Design review of a minibinder against a Nostocales tetratricopeptide repeat protein

The starting design was a 68-residue minibinder with two helices and an acidic tail, modelled against a tetratricopeptide repeat protein from Nostocales, possibly a single domain of it.

Starting design: MRKKELSSSNYMRLRALILAFIEAVKNGDDDEAEELAEELKAAVRELSRLLKEENTDEWYDEDLDDDD

Target: HRSKVSFHMHLDVNILHHPILYCTQAGTAIVAHELQEFEEARRYYQEALAIYIECGDRDEQAITYYNLGMVAQELQEFEESRRNYQQALAIYIECGDRDEQAITYQALGMLAEVEENYAEARVYLQTALEIYVENKDEYREAIARKVLERLPE

The two are predicted to dock like this:
């Protein structure tokens, strides 16, 4: 029977079991993220993520985990940020997406730098740098080198 | 065009796609709904990539004191 919860659950149950429909939650999350409404963005990304997990869409899971990592970082929730980036990294490794692996390693390194964990930051950033050199990504290589050079010993 | 103005344009475009998609679903136009969903998915992926670049550029700008 119909209920007030069922408008959102109706979209979740009747529409969001269809792969097409989680785009509305992800789309709303991106809008909130661009507007720097990070608490709202996190909520919508988490809703989209739950559906991507249920449907087994690993590519969308990785993208969503990465975006959640960025939002948590903006909210200064660094443990949550790290967990989300690590989940994205695990999927990018599973999928063999070396470009996204390097970008995610760089994000983890910069997060470690913010937390003043400089040994960890250096390891992550050096890992990213090696992949950027291998892939001839000169733009991101330059970024990684500059960040590495500013790290305290 | 500044990043702030670009973000406003991205917001309006994505919002329009979401509203059009919801309307197609409400009307039972399954072909249109599928088409709009693919556009929405592509837009989410594109804008996620731009958000990653902005995040990286923020850290790059902070560190860019010398010019190669």
């Amino acid at each position: 029977h119909r209920s007030k919860v069922s408008f959102h659950m109706h979209l979740d149950v009747n529409i969001l079991h269809h792969p097409i429909l989680y785009c509305t939650q992800a789309g709303t999350a991106i809008v909130a993220h661009e507007l720097q409404e990070f608490e709202e963005a996190r909520r919508y990304y988490q809703e989209a993520l739950a559906i991507y997990i249920e449907c087994g869409d690993r590519d969308e899971q990785a993208i969503t985990y990465y975006n959640l990592g960025m939002v948590a970082q903006e909210l200064q929730e660094f443990e949550e940020s790290r967990r989300n980036y690590q989940q994205a990294l695990a999927i990018y490794i599973e999928c063999g997406d070396r470009d996204e692996q390097a970008i995610t390693y760089q994000a983890l390194g910069m997060l470690a730098e913010v937390e003043e964990n400089y040994a960890e930051a250096r390891v992550y950033l050096q890992t990213a740098l090696e992949i950027y050199v291998e892939n001839k990504d000169e733009y991101r290589e330059a970024i990684a080198r500059k960040v590495l050079e500013r790290l305290p010993e | 065009m500044r990043k702030k103005e670009l973000s406003s344009s991205n917001y309006m475009r994505l919002r329009a796609l979401i509203l059009a998609f919801i309307e197609a679903v409400k009307n039972g136009d399954d072909d249109e709904a599928e088409e709009l969903a693919e556009e929405l998915k592509a837009a989410v992926r594109e804008l996620s990539r731009l958000l990653k670049e902005e995040n990286t550029d923020e850290w790059y700008d902070e560190d860019l004191d010398d010019d190669d």

The binder's first helix laid Tyr11, Leu14, Ile18 and Phe21 along a largely nonpolar stretch of the target, from Ile20 to Leu35. Its second helix shared that stretch and made polar contacts with target Glu60, Asn67, Tyr92 and Glu100. The tail reached target Met110 and the helical segment from Tyr139 to Arg150. All structures and binding effects here were computed, so they are plausible estimates rather than measurements. Each design was made from the incumbent, the best design up to that point, and compared with it. Replacements always refer to the binder.

The first design was p.Leu14Glu + p.Asp63Glu. Leu14 had rested on target Gly27, Ile30 and Val31, and Asp63 had formed a salt bridge with target Arg150. Predicted binding was far weaker, and the binder could not be placed reliably. Burying a carboxylate against a nonpolar patch seemed a likelier cause than lengthening an acidic tail residue, though the two were not separated.

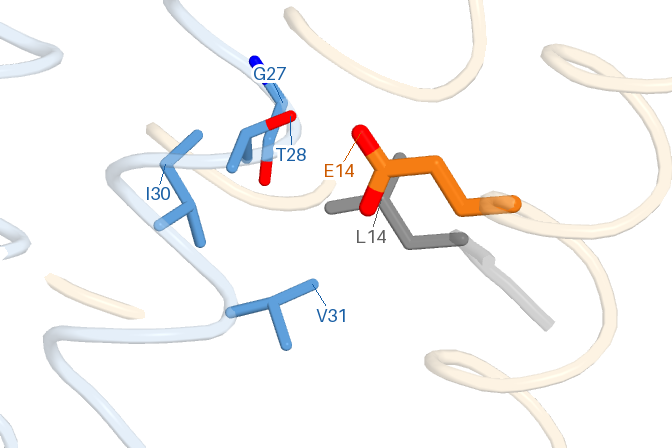
The binder's p.Leu14Glu beside target Gly27, Ile30 and Val31, with the old side chain gray, the new one orange and target residues blue. Here and below, any dashes link polar atoms that lie close in one sampled model; the text counts only contacts that most of the models share.

In p.Ala37Phe + p.Trp59Met + p.Asp63Tyr, the alanine had grazed target Cys23, the tryptophan had lain against target Met110, and the aspartate had paired with target Arg150. Predicted affinity fell. No dependable pose emerged to explain why, although crowding at position 37 and loss of the salt bridge were both possible.

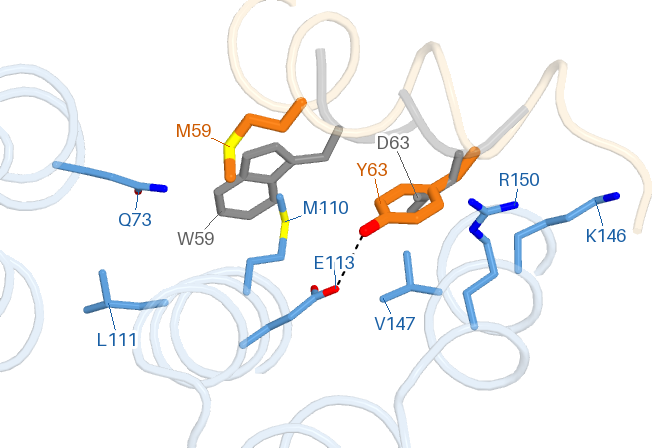
Replacements p.Trp59Met + p.Asp63Tyr near target Met110, Lys146 and Arg150.

Next, p.Asn55Ile changed a second-helix residue that had touched target Met70. Predicted binding was essentially unchanged, and the starting design remained the incumbent. Isoleucine reached both Met70 and Met110 of the target, but the extra nonpolar contact brought no evident benefit.

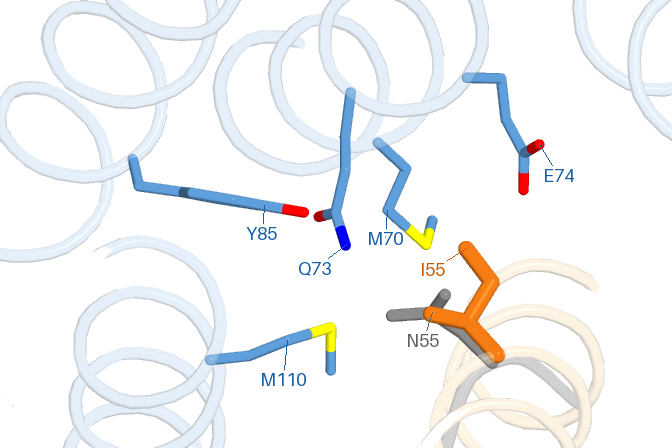
Replacement p.Asn55Ile among target Met70, Gln73 and Met110.

The design p.Glu53Asp + p.Asp68Ser altered a glutamate in marginal contact with target Arg140 and a terminal aspartate with no stable partner. Predicted affinity held level, and neither replacement was kept. Asp53 formed a salt bridge with target Arg140, perhaps worth little because water competes well for exposed charges.

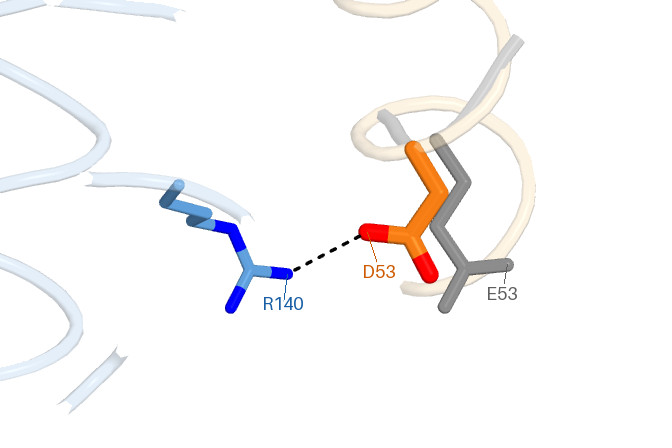
Replacement p.Glu53Asp beside target Arg140.

With p.Leu14Tyr, an aromatic ring replaced the leucine lying over target Gly27, Ile30 and Val31. The modelled interface deteriorated. Tyr14 still touched target Gly27 and Val31 and hydrogen-bonded to the backbone of target Thr24 and Thr28, but the binder shifted. Its Ile18, Leu40 and Arg45 lost their packing against target Gly27, Cys23 and Ile63, respectively. The ring was probably too bulky to let the helices sit as before.

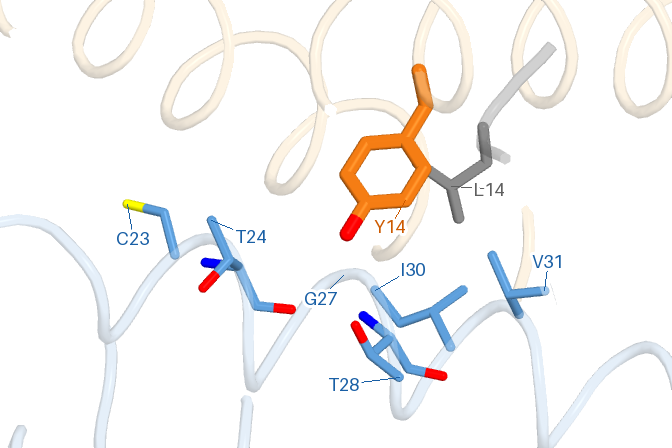
Replacement p.Leu14Tyr with target Thr24, Gly27, Thr28 and Val31.

The combination p.Leu51Val + p.Glu53Gln + p.Asp57Met removed a leucine set against target His33, a glutamate skimming target Arg140, and an aspartate hydrogen-bonded to target Tyr139. It was predicted to diminish binding sharply. Without a trustworthy pose, valine's shorter reach and the loss of the aspartate's hydrogen bond were only candidate explanations.

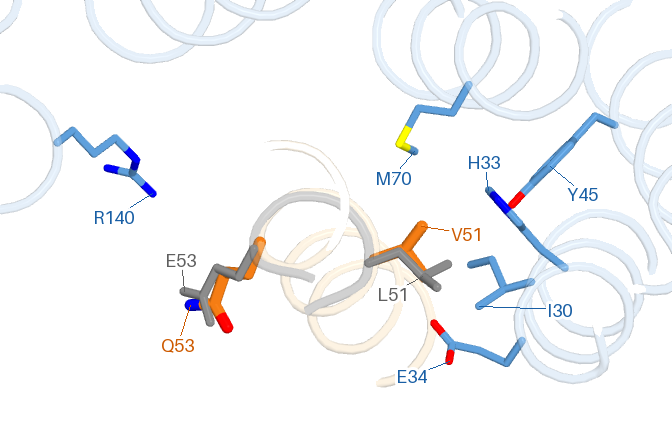
Replacements p.Leu51Val + p.Glu53Gln near target His33, Met70 and Arg140.

In p.Lys41Arg + p.Trp59Phe, the lysine had only brushed target Cys23 and Glu60, while the tryptophan had leaned on target Met110. Predicted binding was stronger, and this design became the incumbent. In a shifted pose, Arg41 formed a salt bridge with target Glu60, and Phe59 settled against target Tyr139, Ala142, Ile143 and Lys146. Binder Glu58 also moved clear of the like charge on target Glu74. The new charge pair, a better seat for the smaller ring and reduced repulsion could each have helped, so neither replacement earned sole credit.

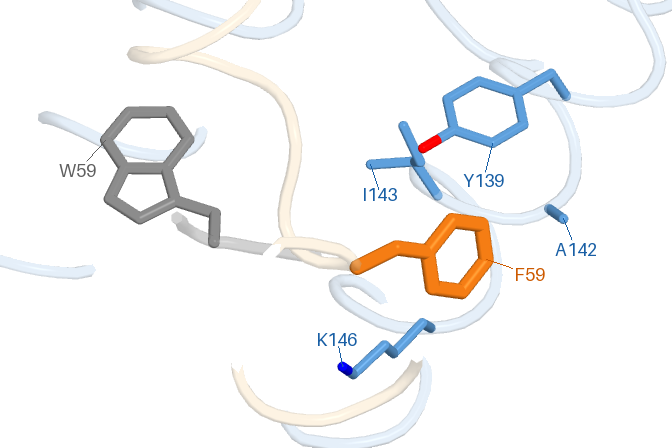
Replacement p.Trp59Phe with target Tyr139, Ala142, Ile143 and Lys146, the old binder overlaid on the new pose.

Then came p.Arg41Lys + p.Arg45Tyr + p.Glu62Asp. Both arginines had paired with target Glu60, Arg45 had also touched target Ile63, and Glu62 had lacked a lasting contact. Predicted affinity dropped. Lys41 lay against target Cys23 and Tyr45 against target Ile63, but both salt bridges were gone, suggesting that this acidic site favored a positive partner.

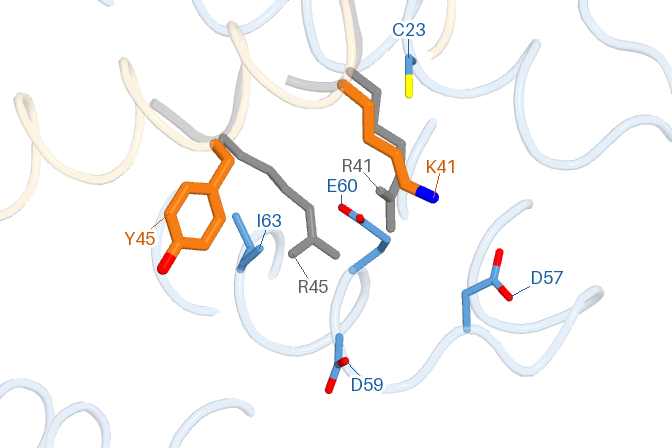
Replacements p.Arg41Lys + p.Arg45Tyr near target Cys23, Glu60 and Ile63.

The single replacement p.Val44Asn put an amide where valine had contacted target Ala26. The modelled interface improved, making this the incumbent. Asn44 kept that contact, reached target Ile30 and hydrogen-bonded to the backbone of target Cys23. A small polar side chain probably suited this otherwise nonpolar spot because it found a backbone partner without giving up packing.

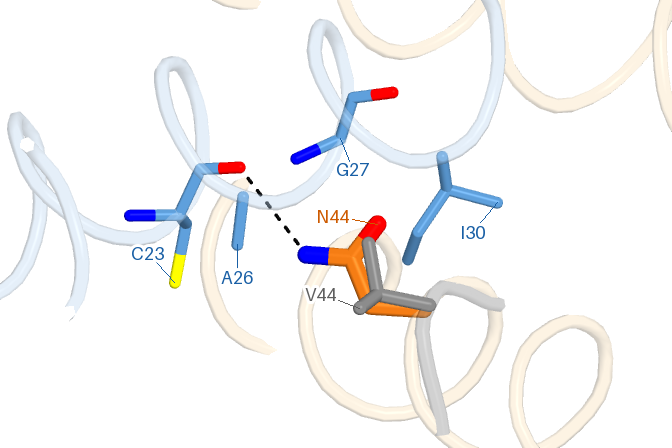
Replacement p.Val44Asn beside target Cys23, Ala26 and Ile30.

The next design was p.Phe21Val + p.Lys52Arg + p.Asn55Phe. Phe21 had covered target Ile20 and Thr24, Lys52 had lain along target Tyr66 and Ile103 while pairing with target Glu100, and Asn55 had touched target Met70. Predicted binding scarcely moved, so the incumbent stayed. Val21 retained target Thr24, Arg52 preserved the salt bridge, and Phe55 spread across target Met70, Gln73 and Glu74. Binder Glu58 again approached target Glu74, so gains and losses may have cancelled.

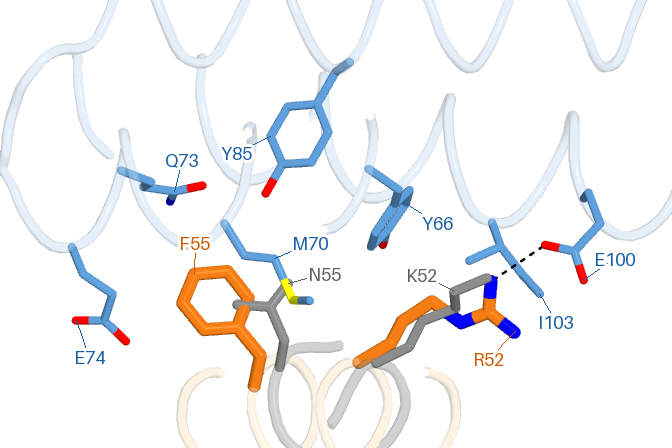
Replacements p.Lys52Arg + p.Asn55Phe among target Tyr66, Met70, Glu74 and Glu100.

In p.Ile22Leu + p.Ala33Arg + p.Lys52Ala, the first two residues had made glancing contact with target Thr24 and Ile20, respectively, and the lysine had engaged target Tyr66, Glu100 and Ile103. Predicted affinity was much the same, and the design was set aside. Leu22 stayed peripheral, Arg33 found no regular partner, and Ala52 kept only target Tyr66. Either the salt bridge to target Glu100 mattered little, or new contacts, such as binder Asn55's hydrogen bond to target Tyr85, compensated.

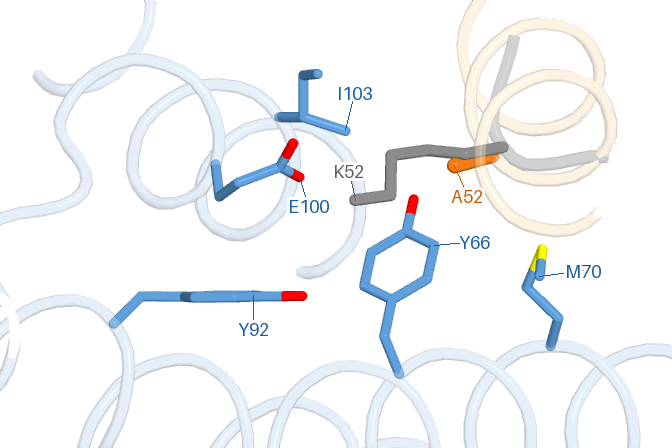
Replacement p.Lys52Ala with target Tyr66, Glu100 and Ile103.

The design p.Phe21Val + p.Glu54Arg + p.Thr56Ile changed the ring over target Ile20 and Thr24, a glutamate close to target Glu34, and a threonine against target Gln106. Predicted affinity rose, and all three replacements passed into the new incumbent. Val21 touched target Leu21 and Thr24, and Arg54 formed a salt bridge with target Glu34. Ile56 added packing against target Ile103 while keeping the backbone hydrogen bond to target Gln106. Turning repulsion into attraction was a plausible contributor, as was the added nonpolar contact, but neither was tested alone.

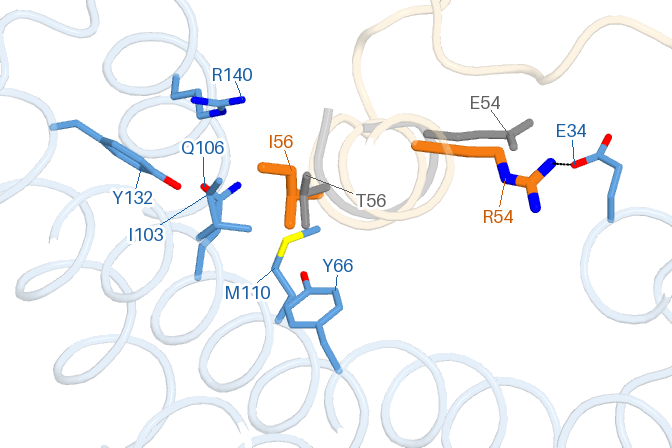
Replacements p.Glu54Arg + p.Thr56Ile near target Glu34, Ile103 and Gln106.

With p.Met1Leu + p.Arg15Leu, the methionine had made no consistent contact and the arginine had just reached target Val31. The modelled interface was neither better nor worse, and the incumbent stood. Both leucines were as peripheral as the residues they replaced, which probably explained the indifference.

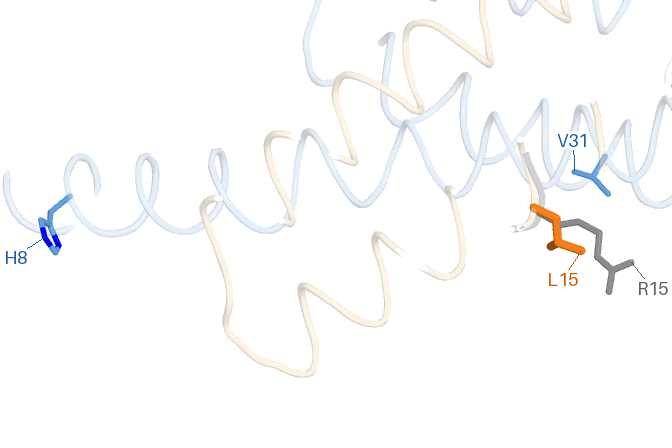
Replacement p.Arg15Leu near target His8 and Val31.

The pair p.Leu19Asp + p.Glu62Asp involved two residues without a persistent hold on the target. Predicted binding stayed about level, and the pair was not retained. Neither aspartate gained a partner, and the tail exchanged some contacts for others to no apparent net effect.

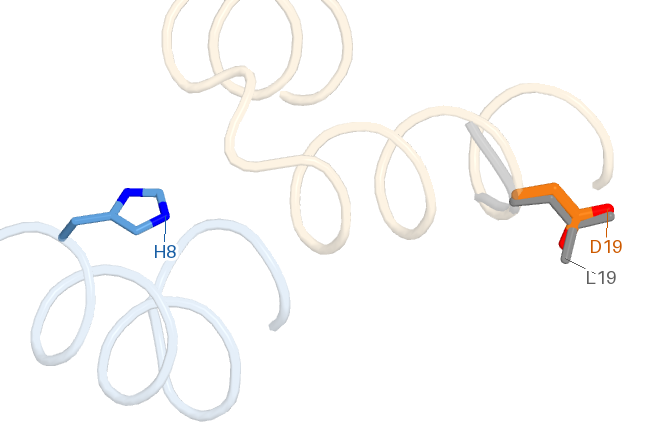
Replacement p.Leu19Asp with target His8.

In p.Asn55His, the asparagine had by now been hydrogen-bonded to target Tyr66 as well as touching target Met70. There was no appreciable change in predicted affinity, and asparagine stayed. His55 kept the methionine contact and hydrogen-bonded to target Gln73 instead, apparently an even trade.

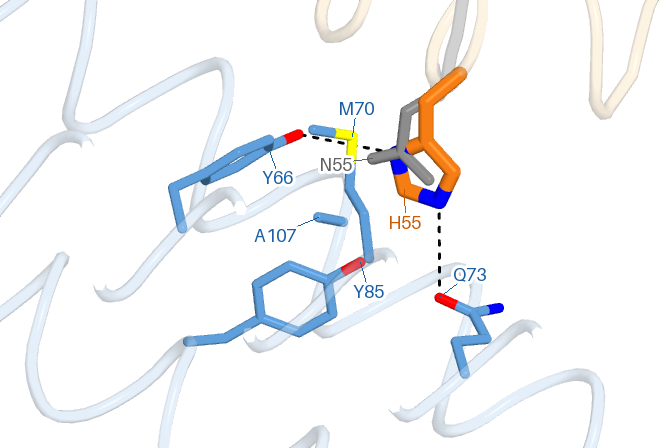
Replacement p.Asn55His among target Tyr66, Met70 and Gln73.

The replacement p.Leu14Arg changed the leucine seated on target Gly27, Ile30 and Val31. Predicted binding was weaker. Arg14 left that patch to pair with target Glu34, while binder Arg54 lost its bridge to the same glutamate and binder Arg45 lost target Glu60 and Ile63. Together with the glutamate and tyrosine designs, this suggested that position 14 needed a nonpolar side chain of moderate size.

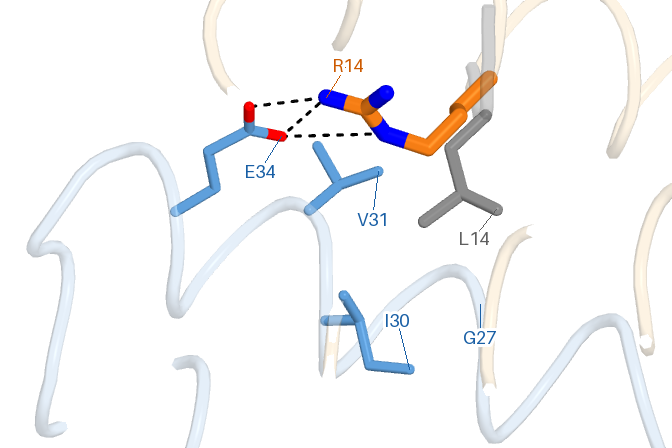
Replacement p.Leu14Arg beside target Gly27, Ile30, Val31 and Glu34.

The best design overall carried p.Phe21Val + p.Lys41Arg + p.Val44Asn + p.Glu54Arg + p.Thr56Ile + p.Trp59Phe. Its predicted binding was far stronger than that of the starting design, and its interface was modelled with confidence.

Final design: MRKKELSSSNYMRLRALILAVIEAVKNGDDDEAEELAEELRAANRELSRLLKERNIDEFYDEDLDDDD

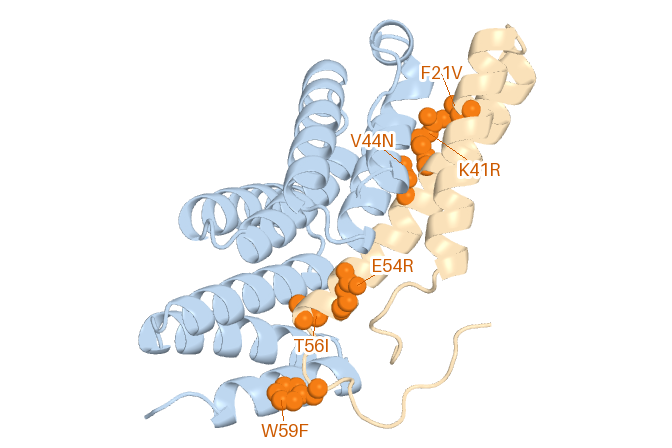
The final complex, with the target pale blue, the binder pale orange and side chains that differ from the start shown as orange spheres.

Taken together, the predictions favored compact nonpolar packing along the target helix from Ile20 to Leu35. Binder Leu14 was the clearest case, with Tyr11, Ile18, Val21, Leu40, Leu47 and Leu51 lining the same surface. Within it, binder Asn44, which bonded to the backbone of target Cys23, was the only replacement predicted to boost binding when tried alone.

Around that core, the favored designs placed binder arginines at 45 and 54, facing target Glu60 and Glu34. They also carried Arg41, although in the final model it lay against target Cys23 without its earlier salt bridge. Further along, they had isoleucine at 56 against target Ile103 and phenylalanine at 59 against target Ile143, Lys146 and Val147, both introduced alongside other replacements. Binder positions 52 and 55 tolerated varied side chains, and changes at 1, 15 and 19 made little predicted difference.

The predictions argued against charge or a bulky ring at binder position 14 and against leaving target Glu60 without a positive partner. More tentatively, they disfavored acidic residues beside target Glu34 or Glu74, and disturbing binder Leu51, Glu53 and Asp57 together.